A nanobody against a Bacillaceae short chain dehydrogenase

The nanobody covers a patch of this Bacillaceae short chain dehydrogenase where a helix lies beside a β-strand. Glutamates and asparagines line the helix, an arginine projects from the strand, and valines and a phenylalanine sit between them. Every statement about binding here comes from computed structures and predictions, with nothing measured.

Target sequence: MRKVAIVTGGVSGIGKAICKELVGRHVFVIIADINEHDGRLLEAELNKDTSNARFVELNVIDFENVEHVISNVYEEFQRLDYLFNNAGIAMYGEIYDMTIDN

Starting nanobody: QVQLVESVGGLVQPGDSLRLSCAASGPFDRVQMIAWFRQVPGKEREFVSHIYRSGKTKYADSVEGRFTISRDSAKRTVYLQMNTLAPEDTAAYYCAASQYWGKSSTSPSGYDSWGQGTLVTVSS

The predicted pose of the binder on its target:
Amino acid sequence: MRKVAIVTGGVSGIGKAICKELVGRHVFVIIADINEHDGRLLEAELNKDTSNARFVELNVIDFENVEHVISNVYEEFQRLDYLFNNAGIAMYGEIYDMTIDN
Amino acid sequence: QVQLVESVGGLVQPGDSLRLSCAASGPFDRVQMIAWFRQVPGKEREFVSHIYRSGKTKYADSVEGRFTISRDSAKRTVYLQMNTLAPEDTAAYYCAASQYWGKSSTSPSGYDSWGQGTLVTVSS
């Protein structure tokens, strides 16, 4: 099964670079950002040859939004291997707990 | 915005099968999940089944093993095959879609587009 990562702030410079690096390592990337326009452009770029990424709108200060995104990613893909907190979610202890062993 | 239209339901006997369809139009490529809910008058809408964009499915305990959700992406249509119907399955059935993972997948509040509903009656 292909590994799955969420990258918060995935449309901005560093976040975008992380997304591209993960796709280069054959990791499926959830691009999580509030910027839908640029997020859809990045999604299309990363998916030009095959399905590598999916954009989701995420407001990192909306904790219910964050919890539902993580839960739905896990439910759909049955795994979540990496969470890159580039956008500054104050969840460092919870992030460790969300790195779920399969 | 995605528009959803359910097929006509029906009146059936206990033990019968019925297949509902939900035709989607509009920006279907942005839909993250499509679900079926049902509602008995005077009660809240109850989760029946959903299918994620990946094809992963989930069922309420009350219908698992009897109902099957499936999707035909070419026709932009989601189906609910309902087998071994019983009087307790009598309800208005609604198709719903969500463009966001940021909401509950089994609560009506997690869905932002709804069909008109279709009545399924299983005689008692």

Numbering runs sequentially along each chain rather than following an antibody scheme. The nanobody's CDR1 reaches target Glu36 and Arg54, CDR2 lies over the helix at Glu75 and Glu76, and CDR3 sets Trp101 between helix and strand. Each mutant is made from, and compared with, the best design so far, the working design.

With Tyr52Asp + Tyr100Phe, predicted affinity falls sharply. Tyr52 in CDR2 lies against target Asn72, Glu75 and Glu76 and hydrogen bonds to Asn72 and Glu75, whereas Tyr100 in CDR3 only grazes target Glu57. The mutant has no reliable placement, but trading a ring for a carboxylate beside glutamates is the likelier problem.

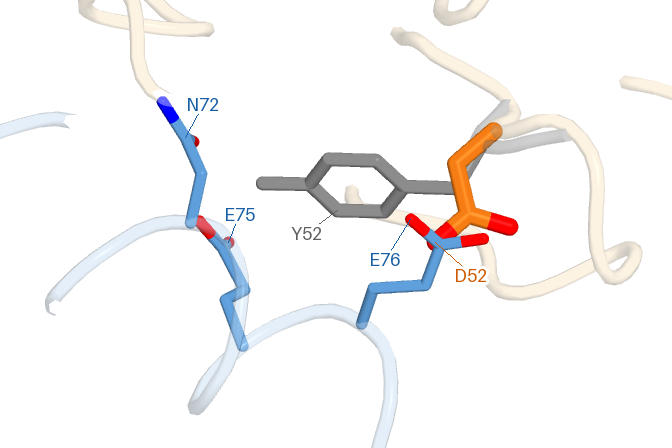
Tyr52Asp overlaid on the earlier pose near target Asn72, Glu75 and Glu76, with the old side chain gray, the new one orange and target residues blue. Dashes in these pictures mark polar contacts in a single prediction; the text follows the consensus of the predictions, so the two can differ.

Lys58Arg + Ser105Asp also greatly reduces predicted binding. The binder's Lys58 forms a salt bridge with target Glu75, which Ser105 in CDR3 just brushes. Arginine keeps the charge, while aspartate may be repelled by that glutamate, though the model is too uncertain to tell.

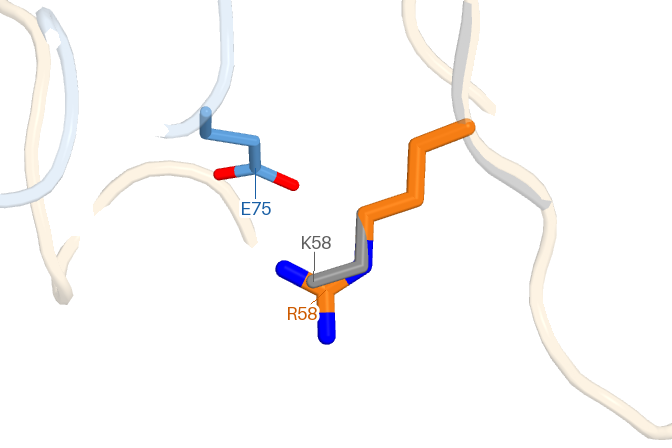
Lys58Arg overlaid on the earlier pose beside target Glu75.

For Ser54Leu + Lys103Ala, the drop in predicted affinity is steep. Ser54 in CDR2 hydrogen bonds to target Glu76 through both backbone and hydroxyl, and the backbone of Lys103 in CDR3 bonds to target Asn72. No dependable pose emerges, but leucine cannot replace the hydroxyl bond.

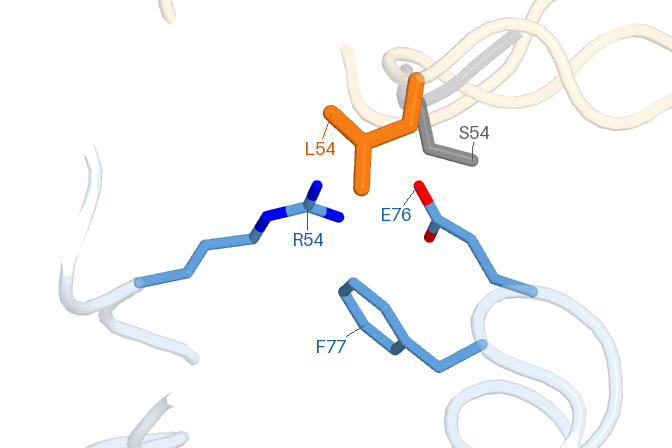
Ser54Leu overlaid on the earlier pose near target Arg54, Glu76 and Phe77.

Arg53Leu + Ser54Asp leaves predicted binding much reduced, with no trustworthy pose. The binder's Arg53 rests against target Arg54 despite their like charges. Leucine removes that repulsion, but the new aspartate would face target Glu76, plausibly turning a hydrogen bond into a charge conflict.

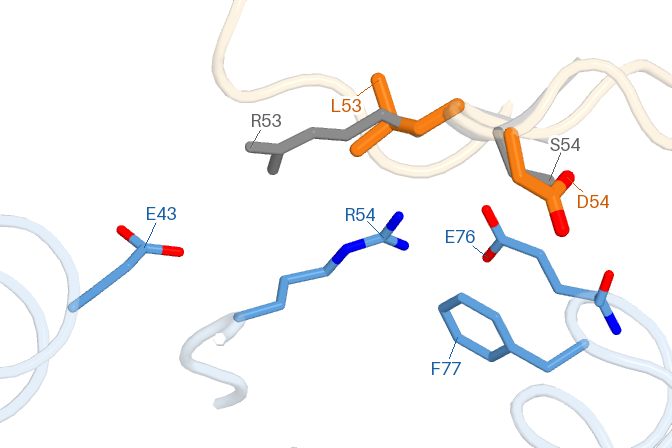
Arg53Leu and Ser54Asp overlaid on the earlier pose near target Glu43, Arg54 and Glu76.

Predicted affinity falls with Gln32Trp + Ser54Arg. Gln32 in CDR1 normally hydrogen bonds to target Arg54. Arginine at binder position 54 might complement target Glu76, but both swaps add considerable bulk where smaller polar groups fit. Crowding is only a guess, since the placement is uncertain.

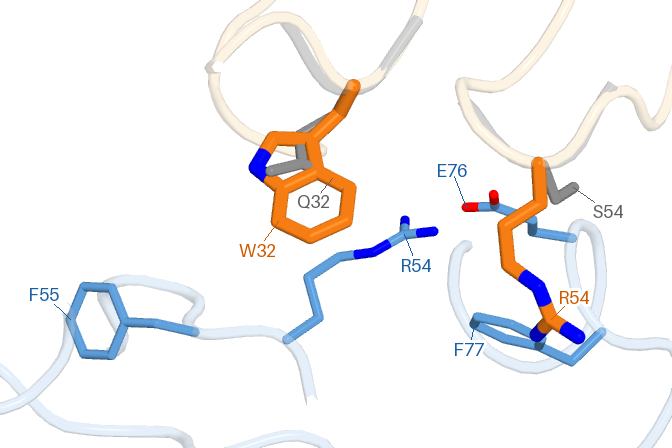
Gln32Trp and Ser54Arg overlaid on the earlier pose near target Arg54, Phe55 and Glu76.

Tyr52His + Lys103Gly lowers predicted affinity a long way. Histidine offers the target helix a smaller, more polar ring, and glycine could loosen the stretch of CDR3 that bonds to target Asn72. Without a credible pose, neither explanation can be checked.

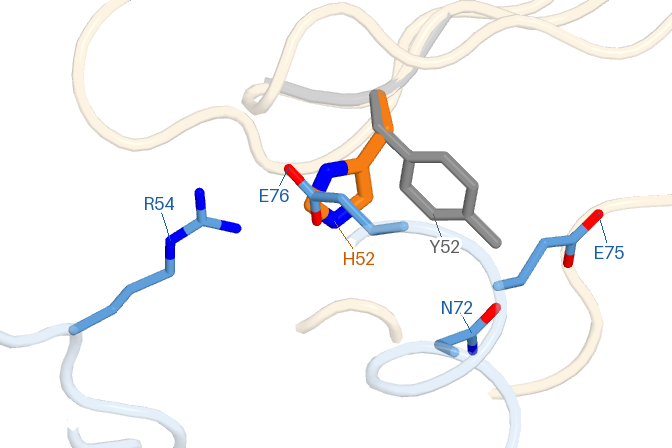
Tyr52His overlaid on the earlier pose near target Asn72, Glu75 and Glu76.

With Trp101Leu + Ser105Leu, predicted affinity rises, and this becomes the working design. The tryptophan touched target Ile30, Arg54, Val56, Val69, Asn72, Val73 and Phe77 and hydrogen bonded to Glu76. Leucine fits against just Val56 and Asn72, but keeps the backbone bonds to Val69 and Asn72. Leu105 now leans on Asn72 too, and the backbone of binder Gly102 gains a bond to target Asn65, although binder Arg30 loses its salt bridge to Glu36. The loop may simply seat better along the helix; either swap could be responsible.

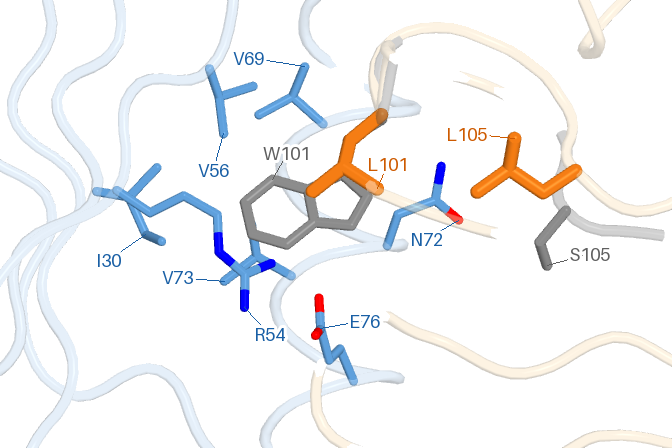
Trp101Leu and Ser105Leu among target Arg54, Val56, Val69, Asn72 and Val73.

Under Tyr52Phe + Lys56Arg, predicted binding is essentially unchanged, so neither swap is kept. Phenylalanine gives up the hydrogen bonds to target Asn72 and Glu75 but still covers Glu75 and Glu76. Arginine retains the lysine's contact with target Glu76 and Gln78 and adds a bond to the Glu75 backbone. Either the hydroxyl matters little or the changes offset each other.

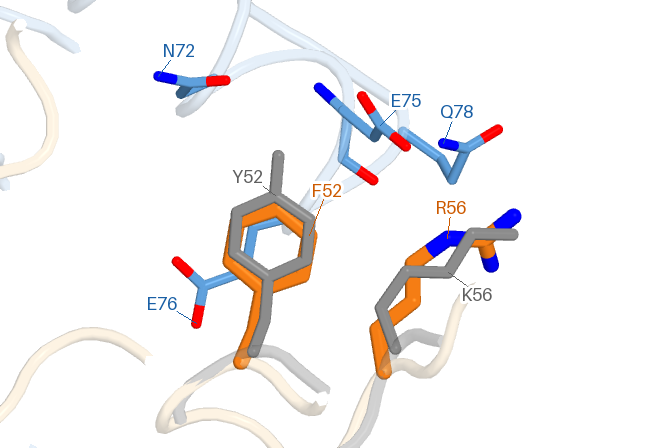
Tyr52Phe and Lys56Arg beside target Asn72, Glu75, Glu76 and Gln78.

Tyr52Leu + Arg53Ser + Leu101Asn + Leu105Tyr brings a large fall in predicted affinity. It removes the ring over target Glu75 and Glu76, shortens the side chain against Arg54, puts an amide by hydrophobic Val56 and adds bulk at Asn72. The complex cannot be modelled with confidence, and no single swap can be blamed.

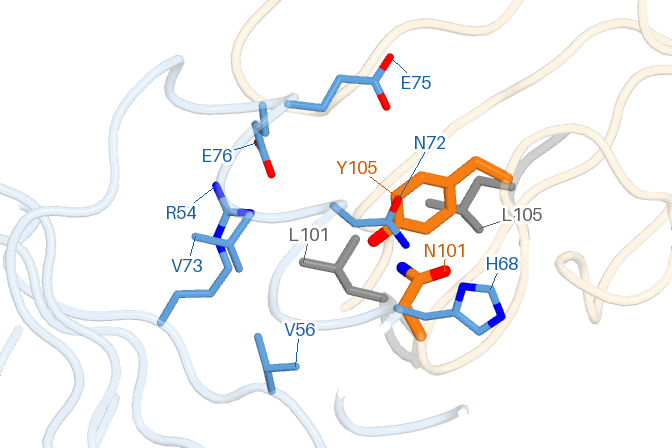
Leu101Asn and Leu105Tyr overlaid on the earlier pose near target Val56, His68 and Asn72.

Predicted binding is reduced by Arg53Glu + Ser54His. The glutamate forms a salt bridge with target Arg54, and histidine reaches Phe77, but the hydroxyl bond to Glu76 disappears. Binder Gln32 also lets go of Arg54, and Leu101 loses its backbone bond to Val69 and its side-chain contact with Asn72. Those losses apparently outweigh the better charge match.

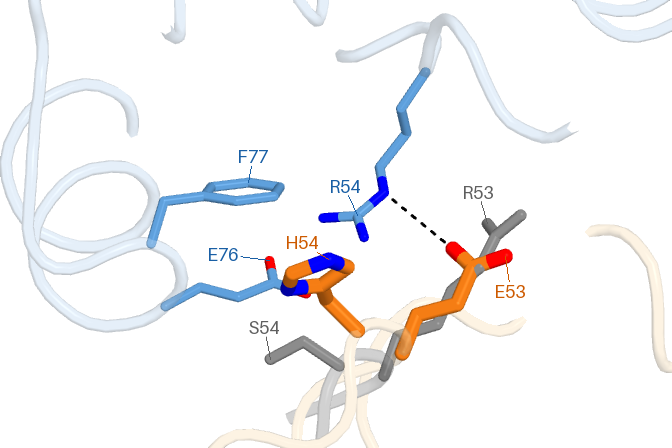
Arg53Glu and Ser54His beside target Arg54, Glu76 and Phe77.

With Arg30Met + Tyr52Asn + Arg53Gly + Ser104Gln, predicted affinity falls heavily. Like charges near target Arg40 and Arg54 are removed, and binder position 104 only skims target His68. However, the side chains covering Arg54, Glu75 and Glu76 are cut back, which may be why no convincing pose is found.

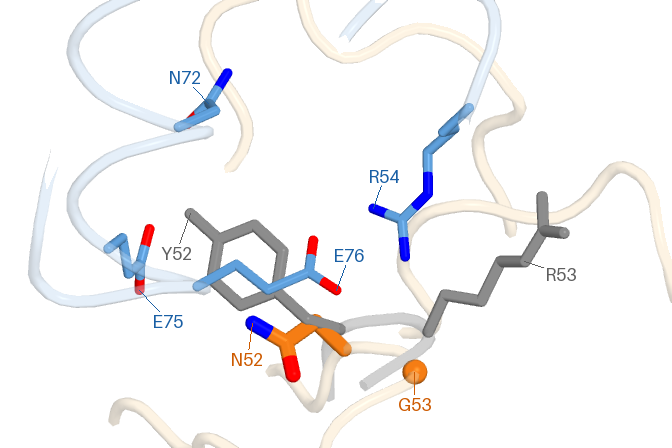
Tyr52Asn and Arg53Gly near target Arg54, Asn72, Glu75 and Glu76.

Tyr52Phe + Arg53Lys + Lys56Gly + Ser104Gly reduces predicted binding. The ring and the new lysine keep their neighbours, and Gly104 still grazes target His68, but binder Gly56 no longer meets Glu76 or Gln78. The salt bridge from binder Lys58 to Glu75 and the Leu101 bond to target Val69 both go, perhaps because the glycines slacken the loops.

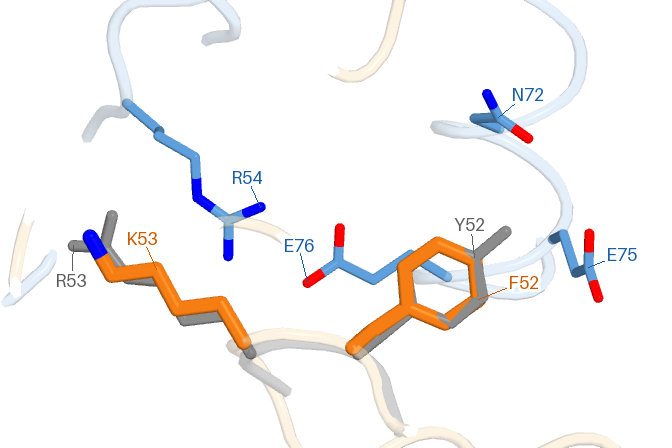
Tyr52Phe and Arg53Lys beside target Arg54, Asn72, Glu75 and Glu76.

For Arg53Tyr + Lys103Thr, predicted affinity again falls. Tyrosine still lies against target Arg54, and the threonine backbone still bonds to Asn72, so the local contacts explain little. The notable loss is once more the backbone bond between binder Leu101 and target Val69.

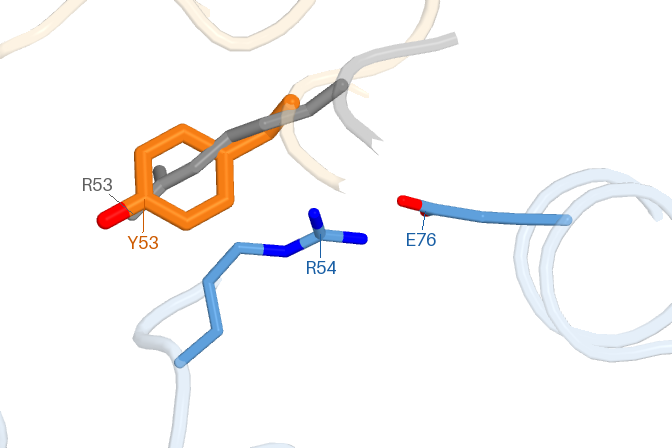
Arg53Tyr beside target Arg54 and Glu76.

Tyr52Phe + Lys56Ala + Ser104Lys + Gly110Ala improves predicted binding, and all four swaps carry forward. Phe52 covers target Glu75 and Glu76 without hydrogen bonding, and Ala56 keeps touching Glu76 while releasing Gln78. Lys104 only brushes target His68, and Ala110 in CDR3 makes no lasting contact. The contacts do not account for the gain; a stiffer CDR3 is one possibility.

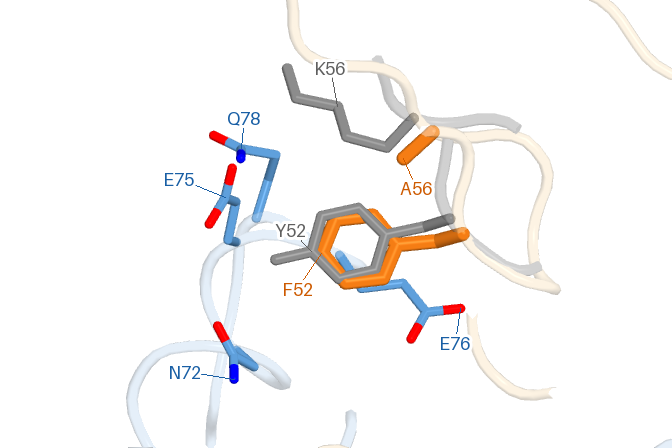
Tyr52Phe and Lys56Ala beside target Glu75, Glu76 and Gln78.

Predicted affinity rises with Met33Val + Ser54Thr, which becomes the working design. Threonine preserves the serine's hydrogen bonds to target Glu76 and now also touches Phe77, while the backbone of binder Arg53 gains a bond to Glu76. An added methyl with the hydroxyl intact seems to suit this spot. Position 33 in CDR1 has no persistent target contact either way, but could help indirectly.

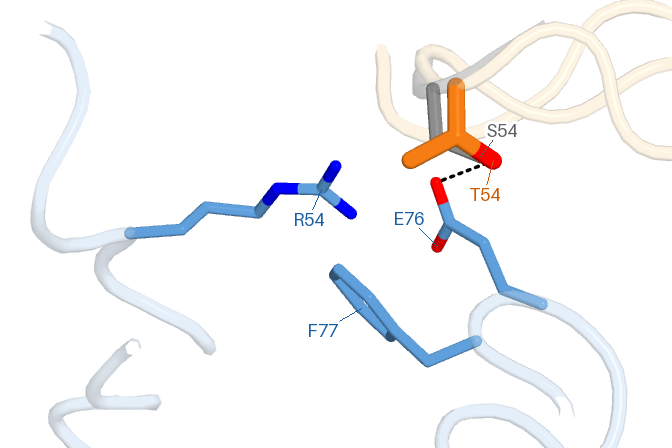
Ser54Thr beside target Arg54, Glu76 and Phe77.

With Arg30Leu + Gln32Glu, predicted binding is severely reduced. Binder Arg30 lay against target Arg40, a contact leucine does not keep. Glu32 makes a salt bridge with target Arg54, but lacks the amide that bonded to the Phe55 backbone and sits close to negatively charged Glu76. The backbone bonds from binder Arg53 to Glu76 and Leu101 to Val69 are lost as well.

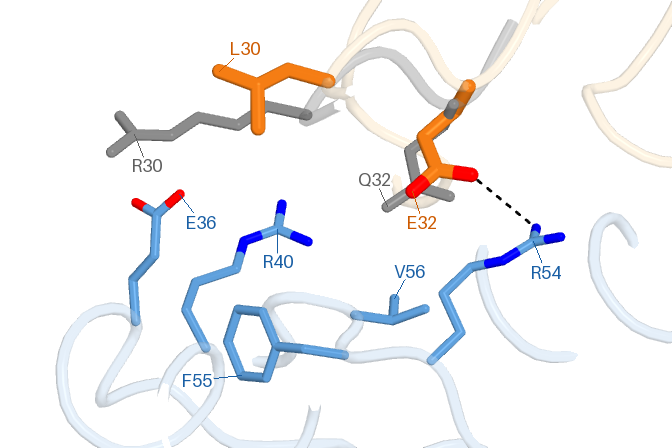
Arg30Leu and Gln32Glu near target Glu36, Arg40, Arg54 and Phe55.

Leu101Gly + Lys103His makes predicted affinity fall sharply. Both positions keep their backbone bonds to target Asn72, but glycine has no side chain to set against Val56 and Asn72, and the Val69 bond goes. Binder Arg53 leaves target Arg54, and Gln32 loses its bond to Phe55. Added contacts from binder Gln32, Lys58 and Lys104 do not compensate, probably because the hydrophobic anchor is gone.

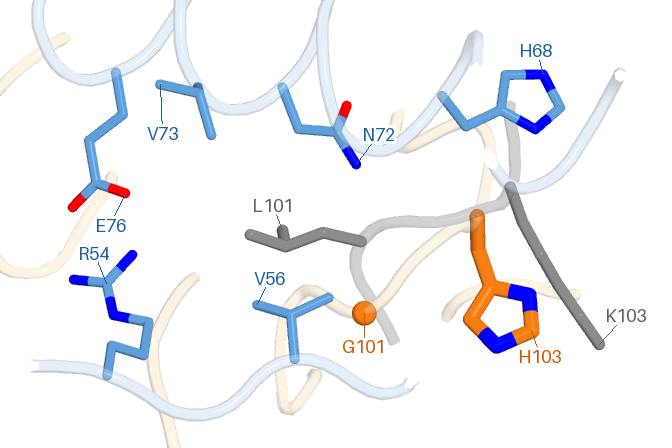
Leu101Gly and Lys103His near target Val56, His68, Asn72 and Val73.

The best design therefore carries Met33Val + Tyr52Phe + Ser54Thr + Lys56Ala + Trp101Leu + Ser104Lys + Ser105Leu + Gly110Ala. Its predicted binding is greatly improved over the start, and its interface is modelled with confidence.

Final nanobody: QVQLVESVGGLVQPGDSLRLSCAASGPFDRVQVIAWFRQVPGKEREFVSHIFRTGATKYADSVEGRFTISRDSAKRTVYLQMNTLAPEDTAAYYCAASQYLGKKLTSPSAYDSWGQGTLVTVSS

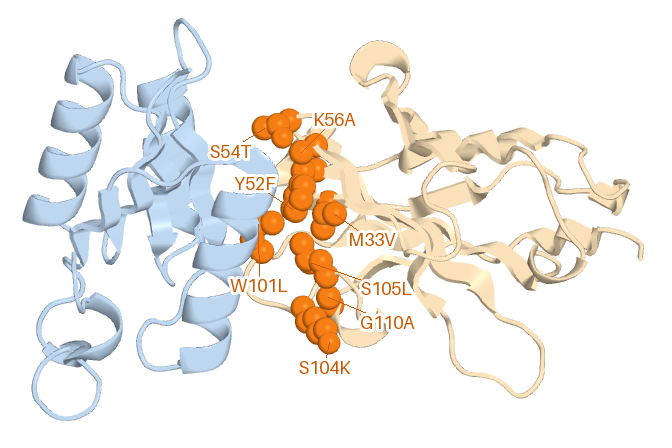
The whole final complex, with the target pale blue, the binder pale orange and side chains that differ from the start as orange spheres.

For this target, the predictions favor a close fit of both CDR2 and CDR3 along the helix, though grouped swaps make each preference an inference. In CDR3, that means leucine at 101 against target Val56 and Asn72, leucine at 105 against Asn72, and backbone bonds from positions 101 to 103 to Asn65, Val69 and Asn72. In CDR2, it means a phenyl ring at 52 over Glu75 and Glu76, a small hydroxyl side chain at 54, preferably threonine, for Glu76, and lysine at 58 for Glu75. Alanine suffices at 56. In CDR1, glutamine at 32 serves both target Arg54 and the Phe55 backbone.

The predictions argue against acidic side chains near target Glu75 and Glu76, bulk at binder position 54, glycine or asparagine at 101, and changes that break the backbone bond to Val69. They also favor leaving binder Arg30, Arg53 and Lys103 alone: every mutant that replaces one has lower predicted affinity, even when it gains a salt bridge to target Arg54.